# Shaping a Minibinder for an SH3 Domain-Containing Protein

Our target is an SH3 domain-containing protein from Burkholderiaceae.

Here is its sequence: MTRFLLLAALVVMFSACSKYRDEQWTALQDMPAFAEPNDDRTQPIFTIGKGESCVPLTDRVAKIYAYTQVRCESGTGWVLDDFFDKRGGK

And here is our starting minibinder: SELEEFRRTAERLIRQGDAVELVRHIFRFRRRQPSRADRQRITEIVKELLQEFGNDNPELERLLEDMLEDPYFLQ

This is the structural model for those sequences.
Amino acid sequence: MTRFLLLAALVVMFSACSKYRDEQWTALQDMPAFAEPNDDRTQPIFTIGKGESCVPLTDRVAKIYAYTQVRCESGTGWVLDDFFDKRGGK
Amino acid sequence: SELEEFRRTAERLIRQGDAVELVRHIFRFRRRQPSRADRQRITEIVKELLQEFGNDNPELERLLEDMLEDPYFLQ
């Protein structure tokens, strides 16, 4: 808990979107993950598998869409977050 | 009403400066609407939010203007 608070404090120093603490999400379906949070959603860097566990890191609005950066077993990337079971989080 | 609750929550998120959750709230609610008429009511609420809050928040103004110009959002 304390170590997690120190990491969150470092991110908050820049008013970053460090709102995720002790959250673990489970993918409800296969979904693509992208290198950048932008409108160019044609080139995923990996695919999150249904049931795969992911840790949300941060989020961002790009144009009109909300993206979440997640760290999964398959890799770290940006996704739309509507397809997760978000136990302990929003 | 459900529309009134949607608006009240959107206003709270705007006042909190939480653009990510605002976008999520708008699209989540819009996805649940069964008809174009109901989705158009959401578009009208977004226009009202832009008028009410956009003058003092340039990032919000740009976001809501872009949303109101997006063909996917308007369908």

Every structure and binding outcome here is a computational prediction, and none has been measured.

## Round 1: R24L/F27L

We begin on the binder's second helix with R24L/F27L. R24 forms a salt bridge with target D59 and hydrogen bonds with target Y20 and T68, while F27 rests against target I64 and Y65.

The variant's predicted grip on the target loosens sharply, and no reliable bound arrangement emerges. Leucine cannot make arginine's polar contacts, a plausible cost, but we cannot separate the two mutations.

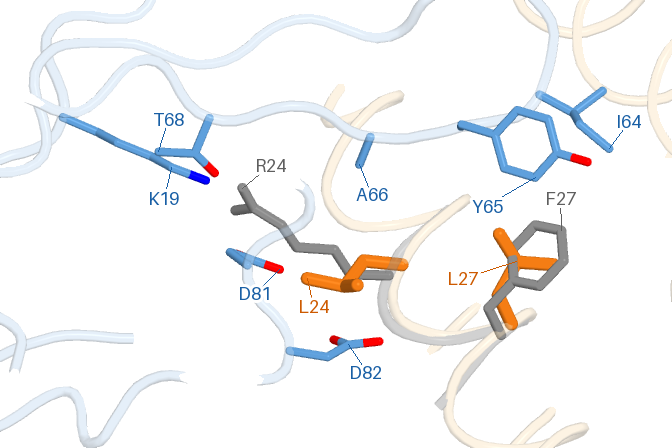
R24L/F27L is laid onto the earlier pose near target I64, Y65 and T68, with old side chains gray, new ones orange and target residues blue. Throughout, dashed lines are the polar contacts of just the one model drawn; a bond that most other predictions lack is treated as absent in the text.

## Round 2: R24K/L63F

Now take R24K/L63F. It changes that same arginine along with L63, on the binder's fourth helix, which only grazes target V61, K63 and I64.

In this variant, the binder's modelled hold is weaker. Its placement is too uncertain for us to read contacts, and either mutation could be responsible.

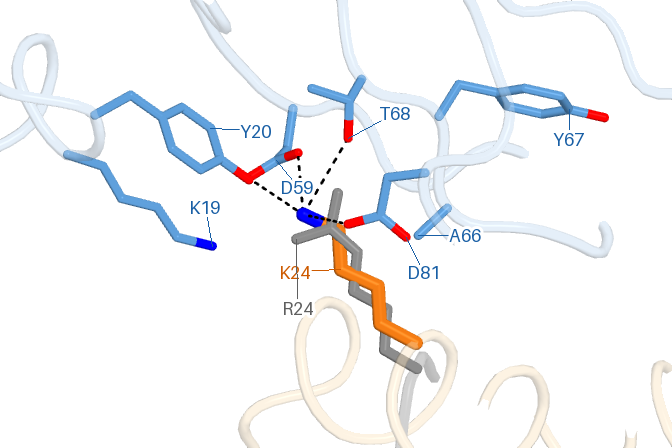
R24K is shown among target Y20, D59, T68 and D81.

## Round 3: R24Y/Y72V

R24Y/Y72V puts an aromatic ring where arginine meets target D59, and shrinks a binder loop residue that brushes target Y65.

Taken together, these mutations appear to disfavor binding strongly in the prediction. We get no trustworthy pose, though losing the positive charge beside target D59 may contribute.

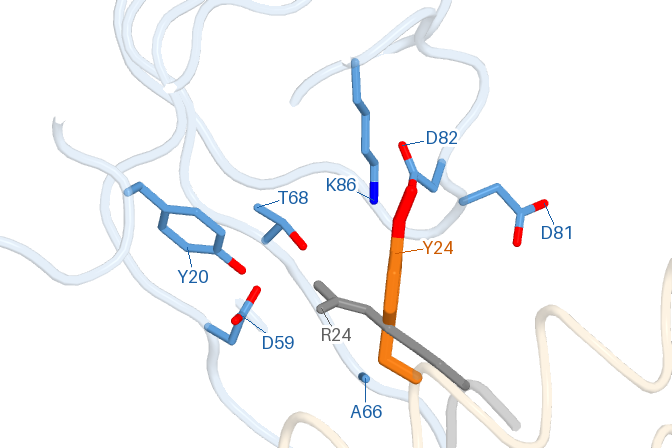
R24Y is shown near target Y20, D59 and D81.

## Round 4: D70E

D70E lengthens an acidic binder loop residue that lies against target I64.

Its computed effect on binding, judged against the running best, is about neutral. E70 keeps that contact and adds a salt bridge to target K63. Perhaps water competes for those charges and cancels the gain. We keep the starting design.

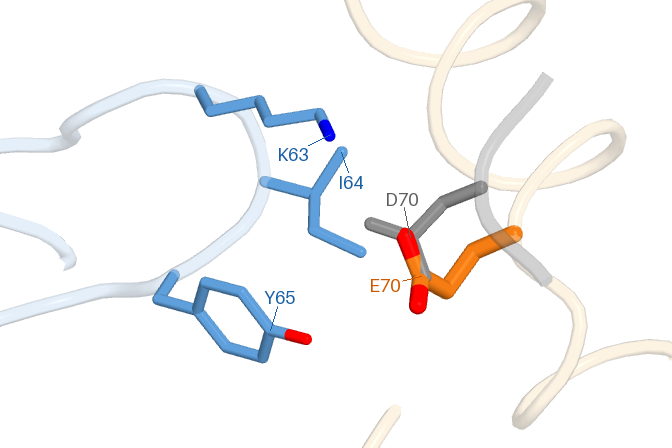
D70E appears beside target K63, I64 and Y65.

## Round 5: F27H/M67F

Consider F27H/M67F. Binder F27 leans on target I64 and Y65, and M67, on the fourth helix, also meets that isoleucine.

With this pair, predicted affinity increases, and we have a new running best. H27 stays against target Y65 and hydrogen-bonds to the backbone of target I64, while F67 packs against that residue. Histidine may suit this spot by offering both a ring and a polar group, but the credit belongs to the pair.

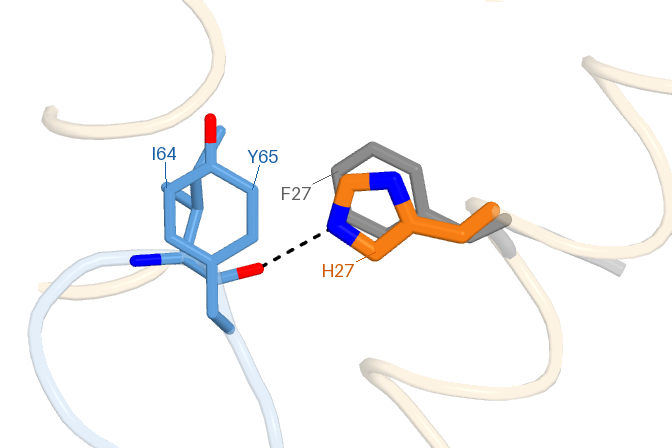
F27H is shown with target I64 and Y65.

## Round 6: L63W

Carrying F27H/M67F forward, we try L63W, enlarging the leucine that skims target V61, K63 and I64.

The modelled grip loosens greatly, leaving no dependable pose. Tryptophan may be too bulky here, since a light contact need not mean spare room.

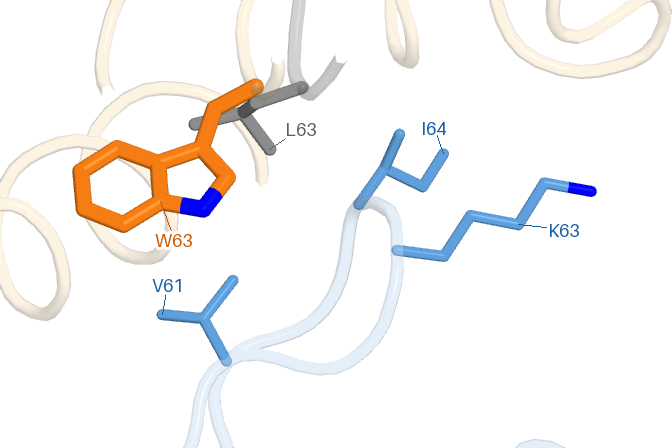
L63W appears near target V61, K63 and I64.

## Round 7: F67T

F67T swaps the ring lying against target I64 for a short, polar side chain.

In this variant, the binder's predicted hold is much weaker. We cannot place it with confidence, but threonine probably lacks the reach to meet that target loop.

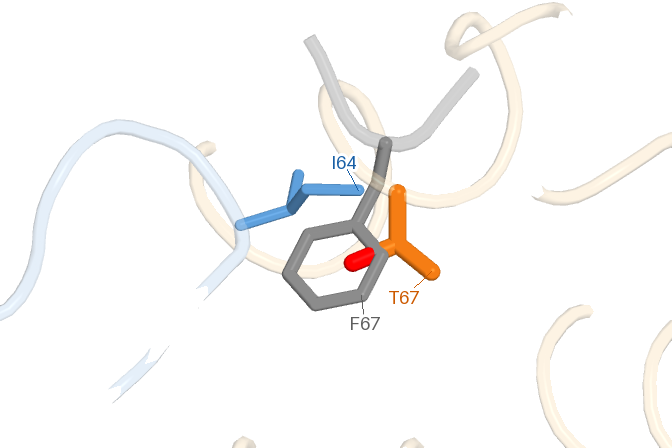
F67T is shown beside target I64.

## Round 8: F67L

F67L replaces the same ring on target I64 with a branched hydrophobic side chain.

Taken on its own, F67L appears to disfavor binding in the model. Leucine still touches target I64, so the contact survives, but a shorter side chain may cover less of the loop.

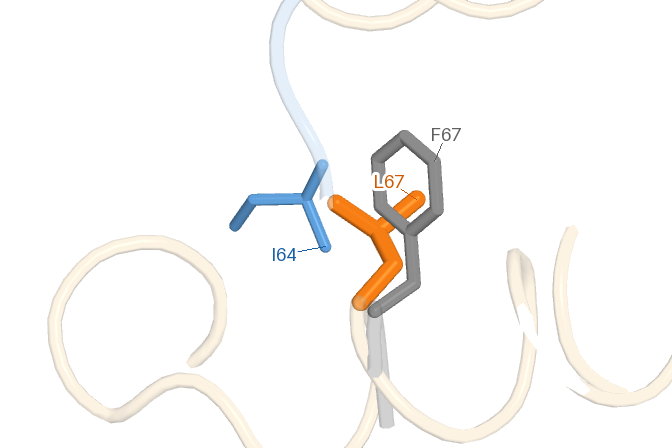
F67L appears next to target I64.

## Round 9: E21L/F67L

E21L/F67L combines that swap at target I64 with a mutation on the second helix, where E21 forms a salt bridge with target K19.

The predicted effect on binding, against the running best, is a large reduction, with no convincing pose. F67L alone costs less, which suggests that losing the glutamate adds to the damage.

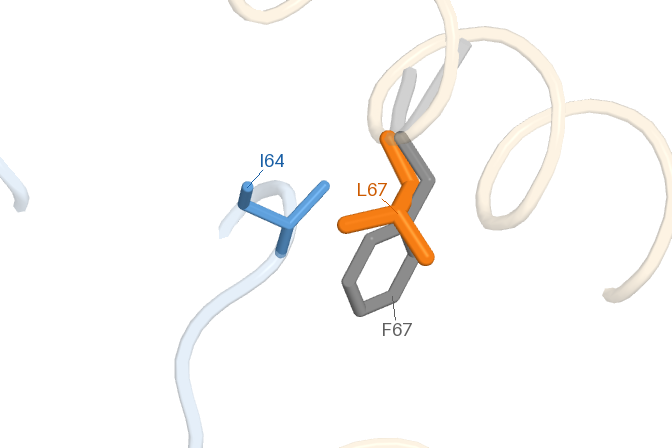
F67L is shown near target I64, with the variant laid onto the earlier pose.

## Round 10: L63N

L63N puts a polar amide where leucine lightly meets target V61, K63 and I64.

With L63N, affinity is expected to decrease steeply, and the bound arrangement is uncertain. Asparagine is close to leucine in size, so this position seems to need hydrophobic character too, possibly to support the binder's own fold.

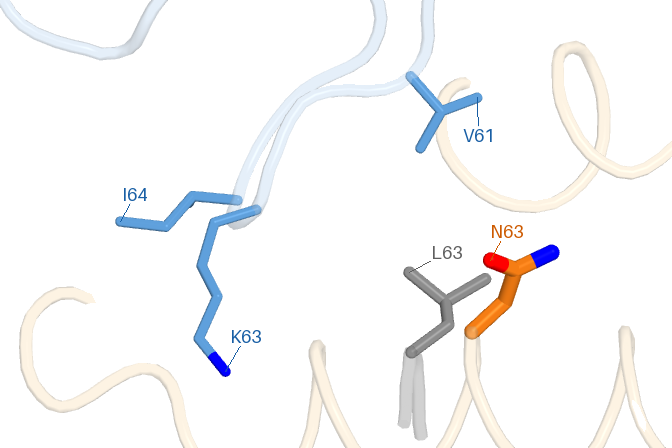
L63N is shown with target V61, K63 and I64.

## Round 11: R24K

Next comes R24K alone. The arginine pairs with target D59, hydrogen-bonds to target Y20 and T68, and rests on target A66, close to the like charge of target K19.

The predicted grip tightens, and R24K joins the running best. Lysine gives up the bond to target T68, keeps the other contacts and adds a salt bridge to target D81. Binder R28 and R31 also gain bridges, to target D81 and D82 respectively.

The slimmer lysine may fit better between the target's acids. That casts suspicion on L63F in round 2, although the surrounding design differs.

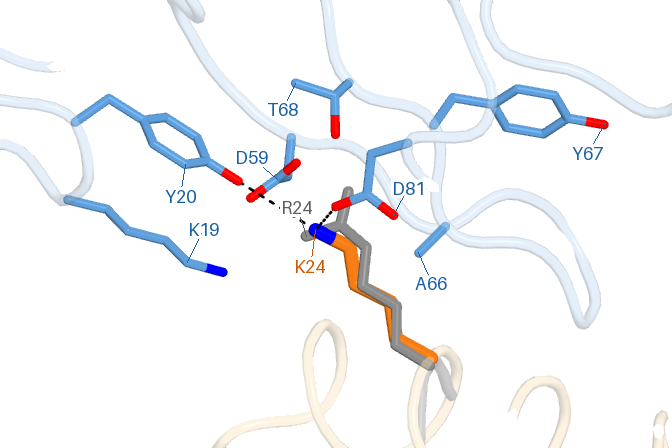
R24K appears among target K19, Y20, D59 and D81.

## Round 12: L63W

With K24 in place, we revisit L63W. The leucine still only brushes target V61, K63 and I64.

In this variant, the binder's computed hold is far weaker. W63 hydrogen-bonds to the backbone of target K63, but binder F67 loses its contact with target I64. The large ring seems to make its bond at a neighbor's expense.

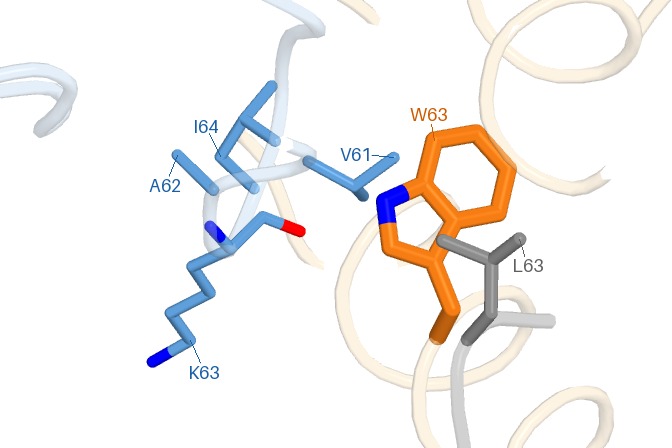
L63W is shown beside target V61, A62, K63 and I64.

## Round 13: V20M

V20M lengthens a residue on the binder's second helix that nestles against target D59 and V61.

By itself, V20M appears to disfavor predicted binding heavily. Without a credible pose, we can only suppose that the site suits compact valine better than long, flexible methionine.

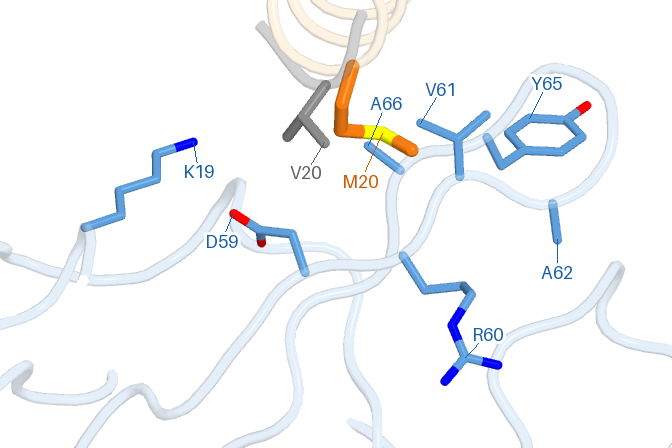
V20M is laid onto the earlier pose near target D59, R60 and V61.

## Round 14: D70N/F73Y

D70N/F73Y alters two binder loop residues. D70 lies against target I64, while F73 has no consistent target contact.

The modelled effect on binding, relative to the running best, is a large reduction. N70 hydrogen-bonds to the backbone of target K63 and Y73 grazes target I64, but the whole binder shifts. Its V23 leaves target Y65 and A66, its F67 leaves target I64, and its E21 approaches the like-charged target D81. That rearrangement probably outweighs the new contacts, whichever mutation drives it.

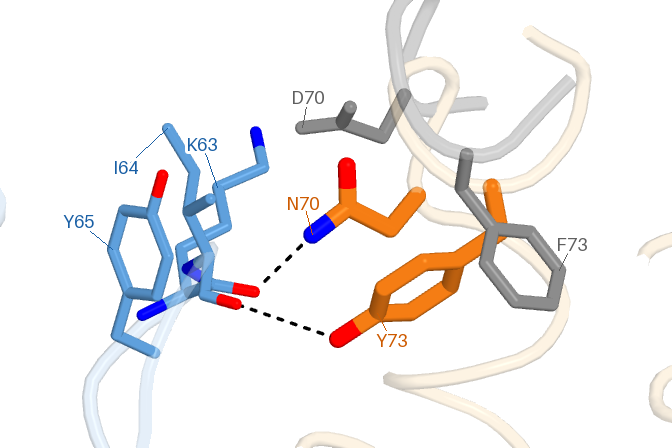
D70N/F73Y appears with target K63, I64 and Y65.

## Round 15: F67L

We return to F67L, now alongside K24, replacing the ring that rests on target I64.

With this mutation, affinity is predicted to decrease. As in round 8, leucine keeps the contact, and its smaller size may explain the loss.

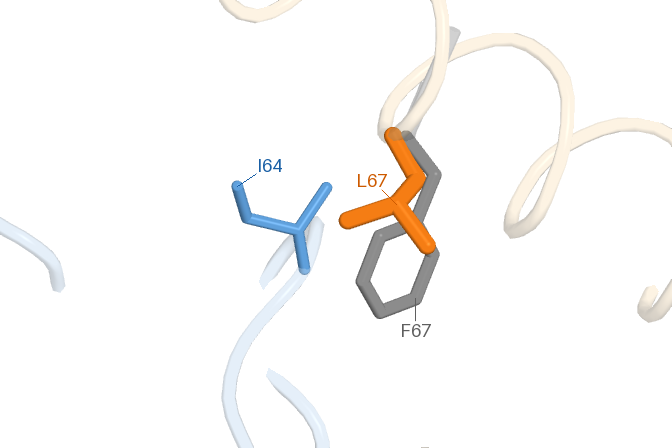
F67L is shown with target I64.

## Round 16: E21H

E21H replaces the glutamate that lies along target K19 and forms a salt bridge with it, but also sits near the like-charged target D59.

The computed grip loosens markedly. H21 finds no steady partner, binder V20 leaves target V61, and binder K24 loses its hydrogen bond to target Y20. Together with round 9, this suggests that the negative charge anchors this end of the helix.

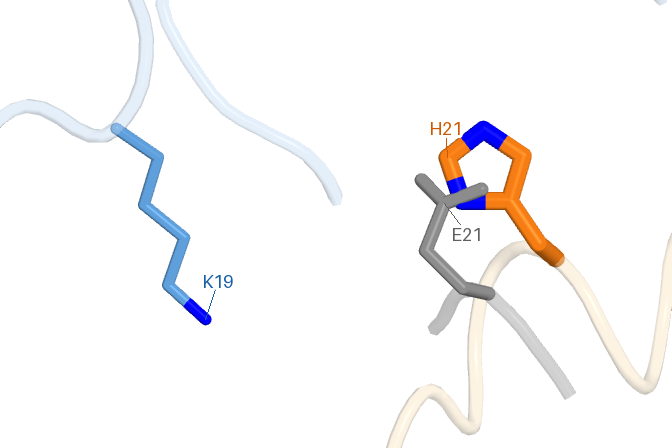
E21H appears beside target K19.

## Round 17: F67R

F67R trades the ring against target I64 for a long, positively charged side chain.

In this variant, the binder's predicted hold is stronger, making it the running best. R67 lies along target V61 and K63 and hydrogen-bonds to the backbone of target A62 and K63. Binder L63 takes over from V23 against target V61, and binder F73 takes over from D70 against target I64.

Arginine probably offers the reach that threonine and leucine lack, plus a tip suited to backbone carbonyls.

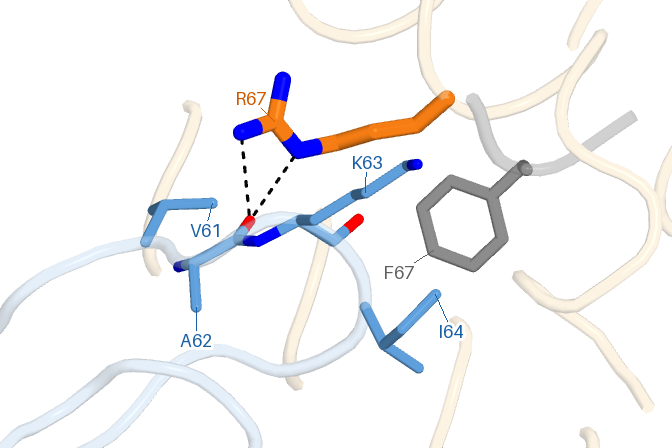
F67R is shown with target V61, A62, K63 and I64.

## Round 18: N55S

Keeping R67, we try N55S, at a binder loop position with no lasting target contact.

On its own, N55S appears to disfavor binding in the prediction. Serine finds no target partner either, although binder Y72 now meets target I64. The contacts do not explain the loss.

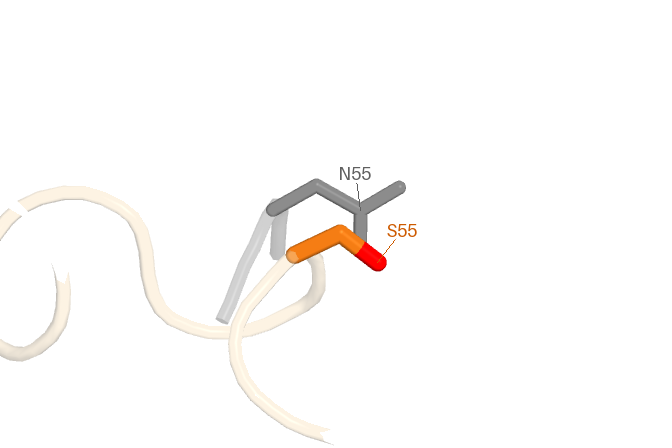
N55S is shown with no target residue close enough to draw.

## Round 19: E59R

E59R reverses a charge on the binder's fourth helix, where the glutamate has no regular contact with the target.

The predicted effect on binding, judged against the running best, is a large reduction. R59 likewise stays out of contact, and binder Y72 again settles on target I64. Altered overall charge or helix stability might matter, but the contacts give no answer.

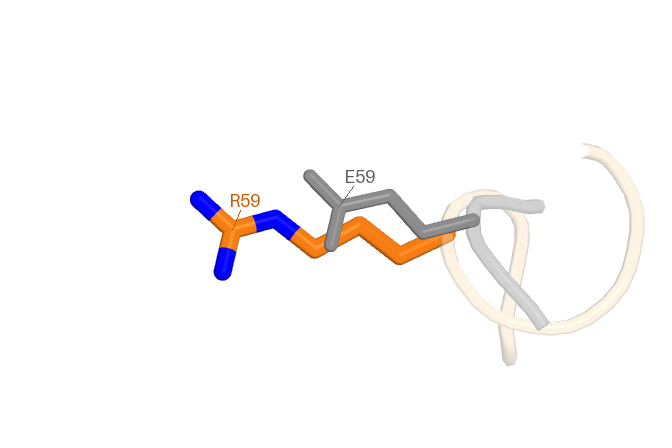
E59R appears with no target residue near enough to include.

## What this target wants

Our overall best carries R24K/F27H/M67R. It has a confidently modelled interface and is predicted to bind far better than the start.

Here is its sequence: SELEEFRRTAERLIRQGDAVELVKHIHRFRRRQPSRADRQRITEIVKELLQEFGNDNPELERLLEDRLEDPYFLQ

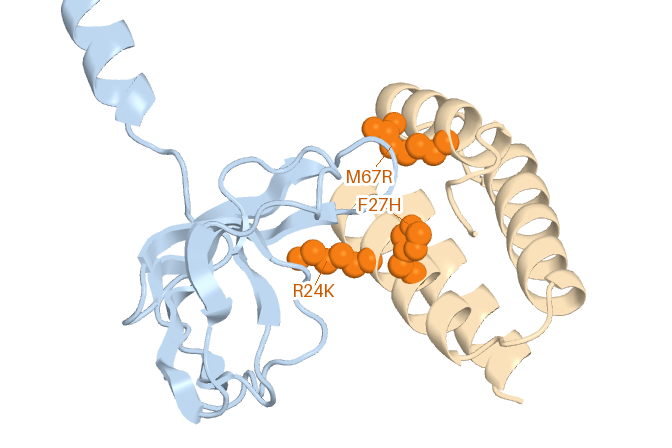
The whole complex shows the target in pale blue and the binder in pale orange, with the R24K/F27H/M67R side chains as orange spheres.

So what do the predictions favor? On the binder's second helix, they favor complementary charges: glutamate at 21 for target K19, lysine at 24 between target D59 and D81, and arginines at 28 and 31 facing the target's D81 and D82 patch. Compact V20 and V23 supply packing. H27 meets target Y65 and the backbone of target I64, though we never see its contribution in isolation.

On the fourth helix, they favor leucine at 63 against target V61, and a long side chain at 67, best of those tried an arginine that reaches the target loop's backbone. Nearby, binder F73 covers target I64.

They argue against extra length at binder position 20, losing the charge at 21 or 24, bulky or polar replacements at 63, and short side chains at 67. Even binder N55 and E59, away from the interface, prove sensitive. Above all, the predictions favor new polar contacts that leave the target's hydrophobic residues well covered.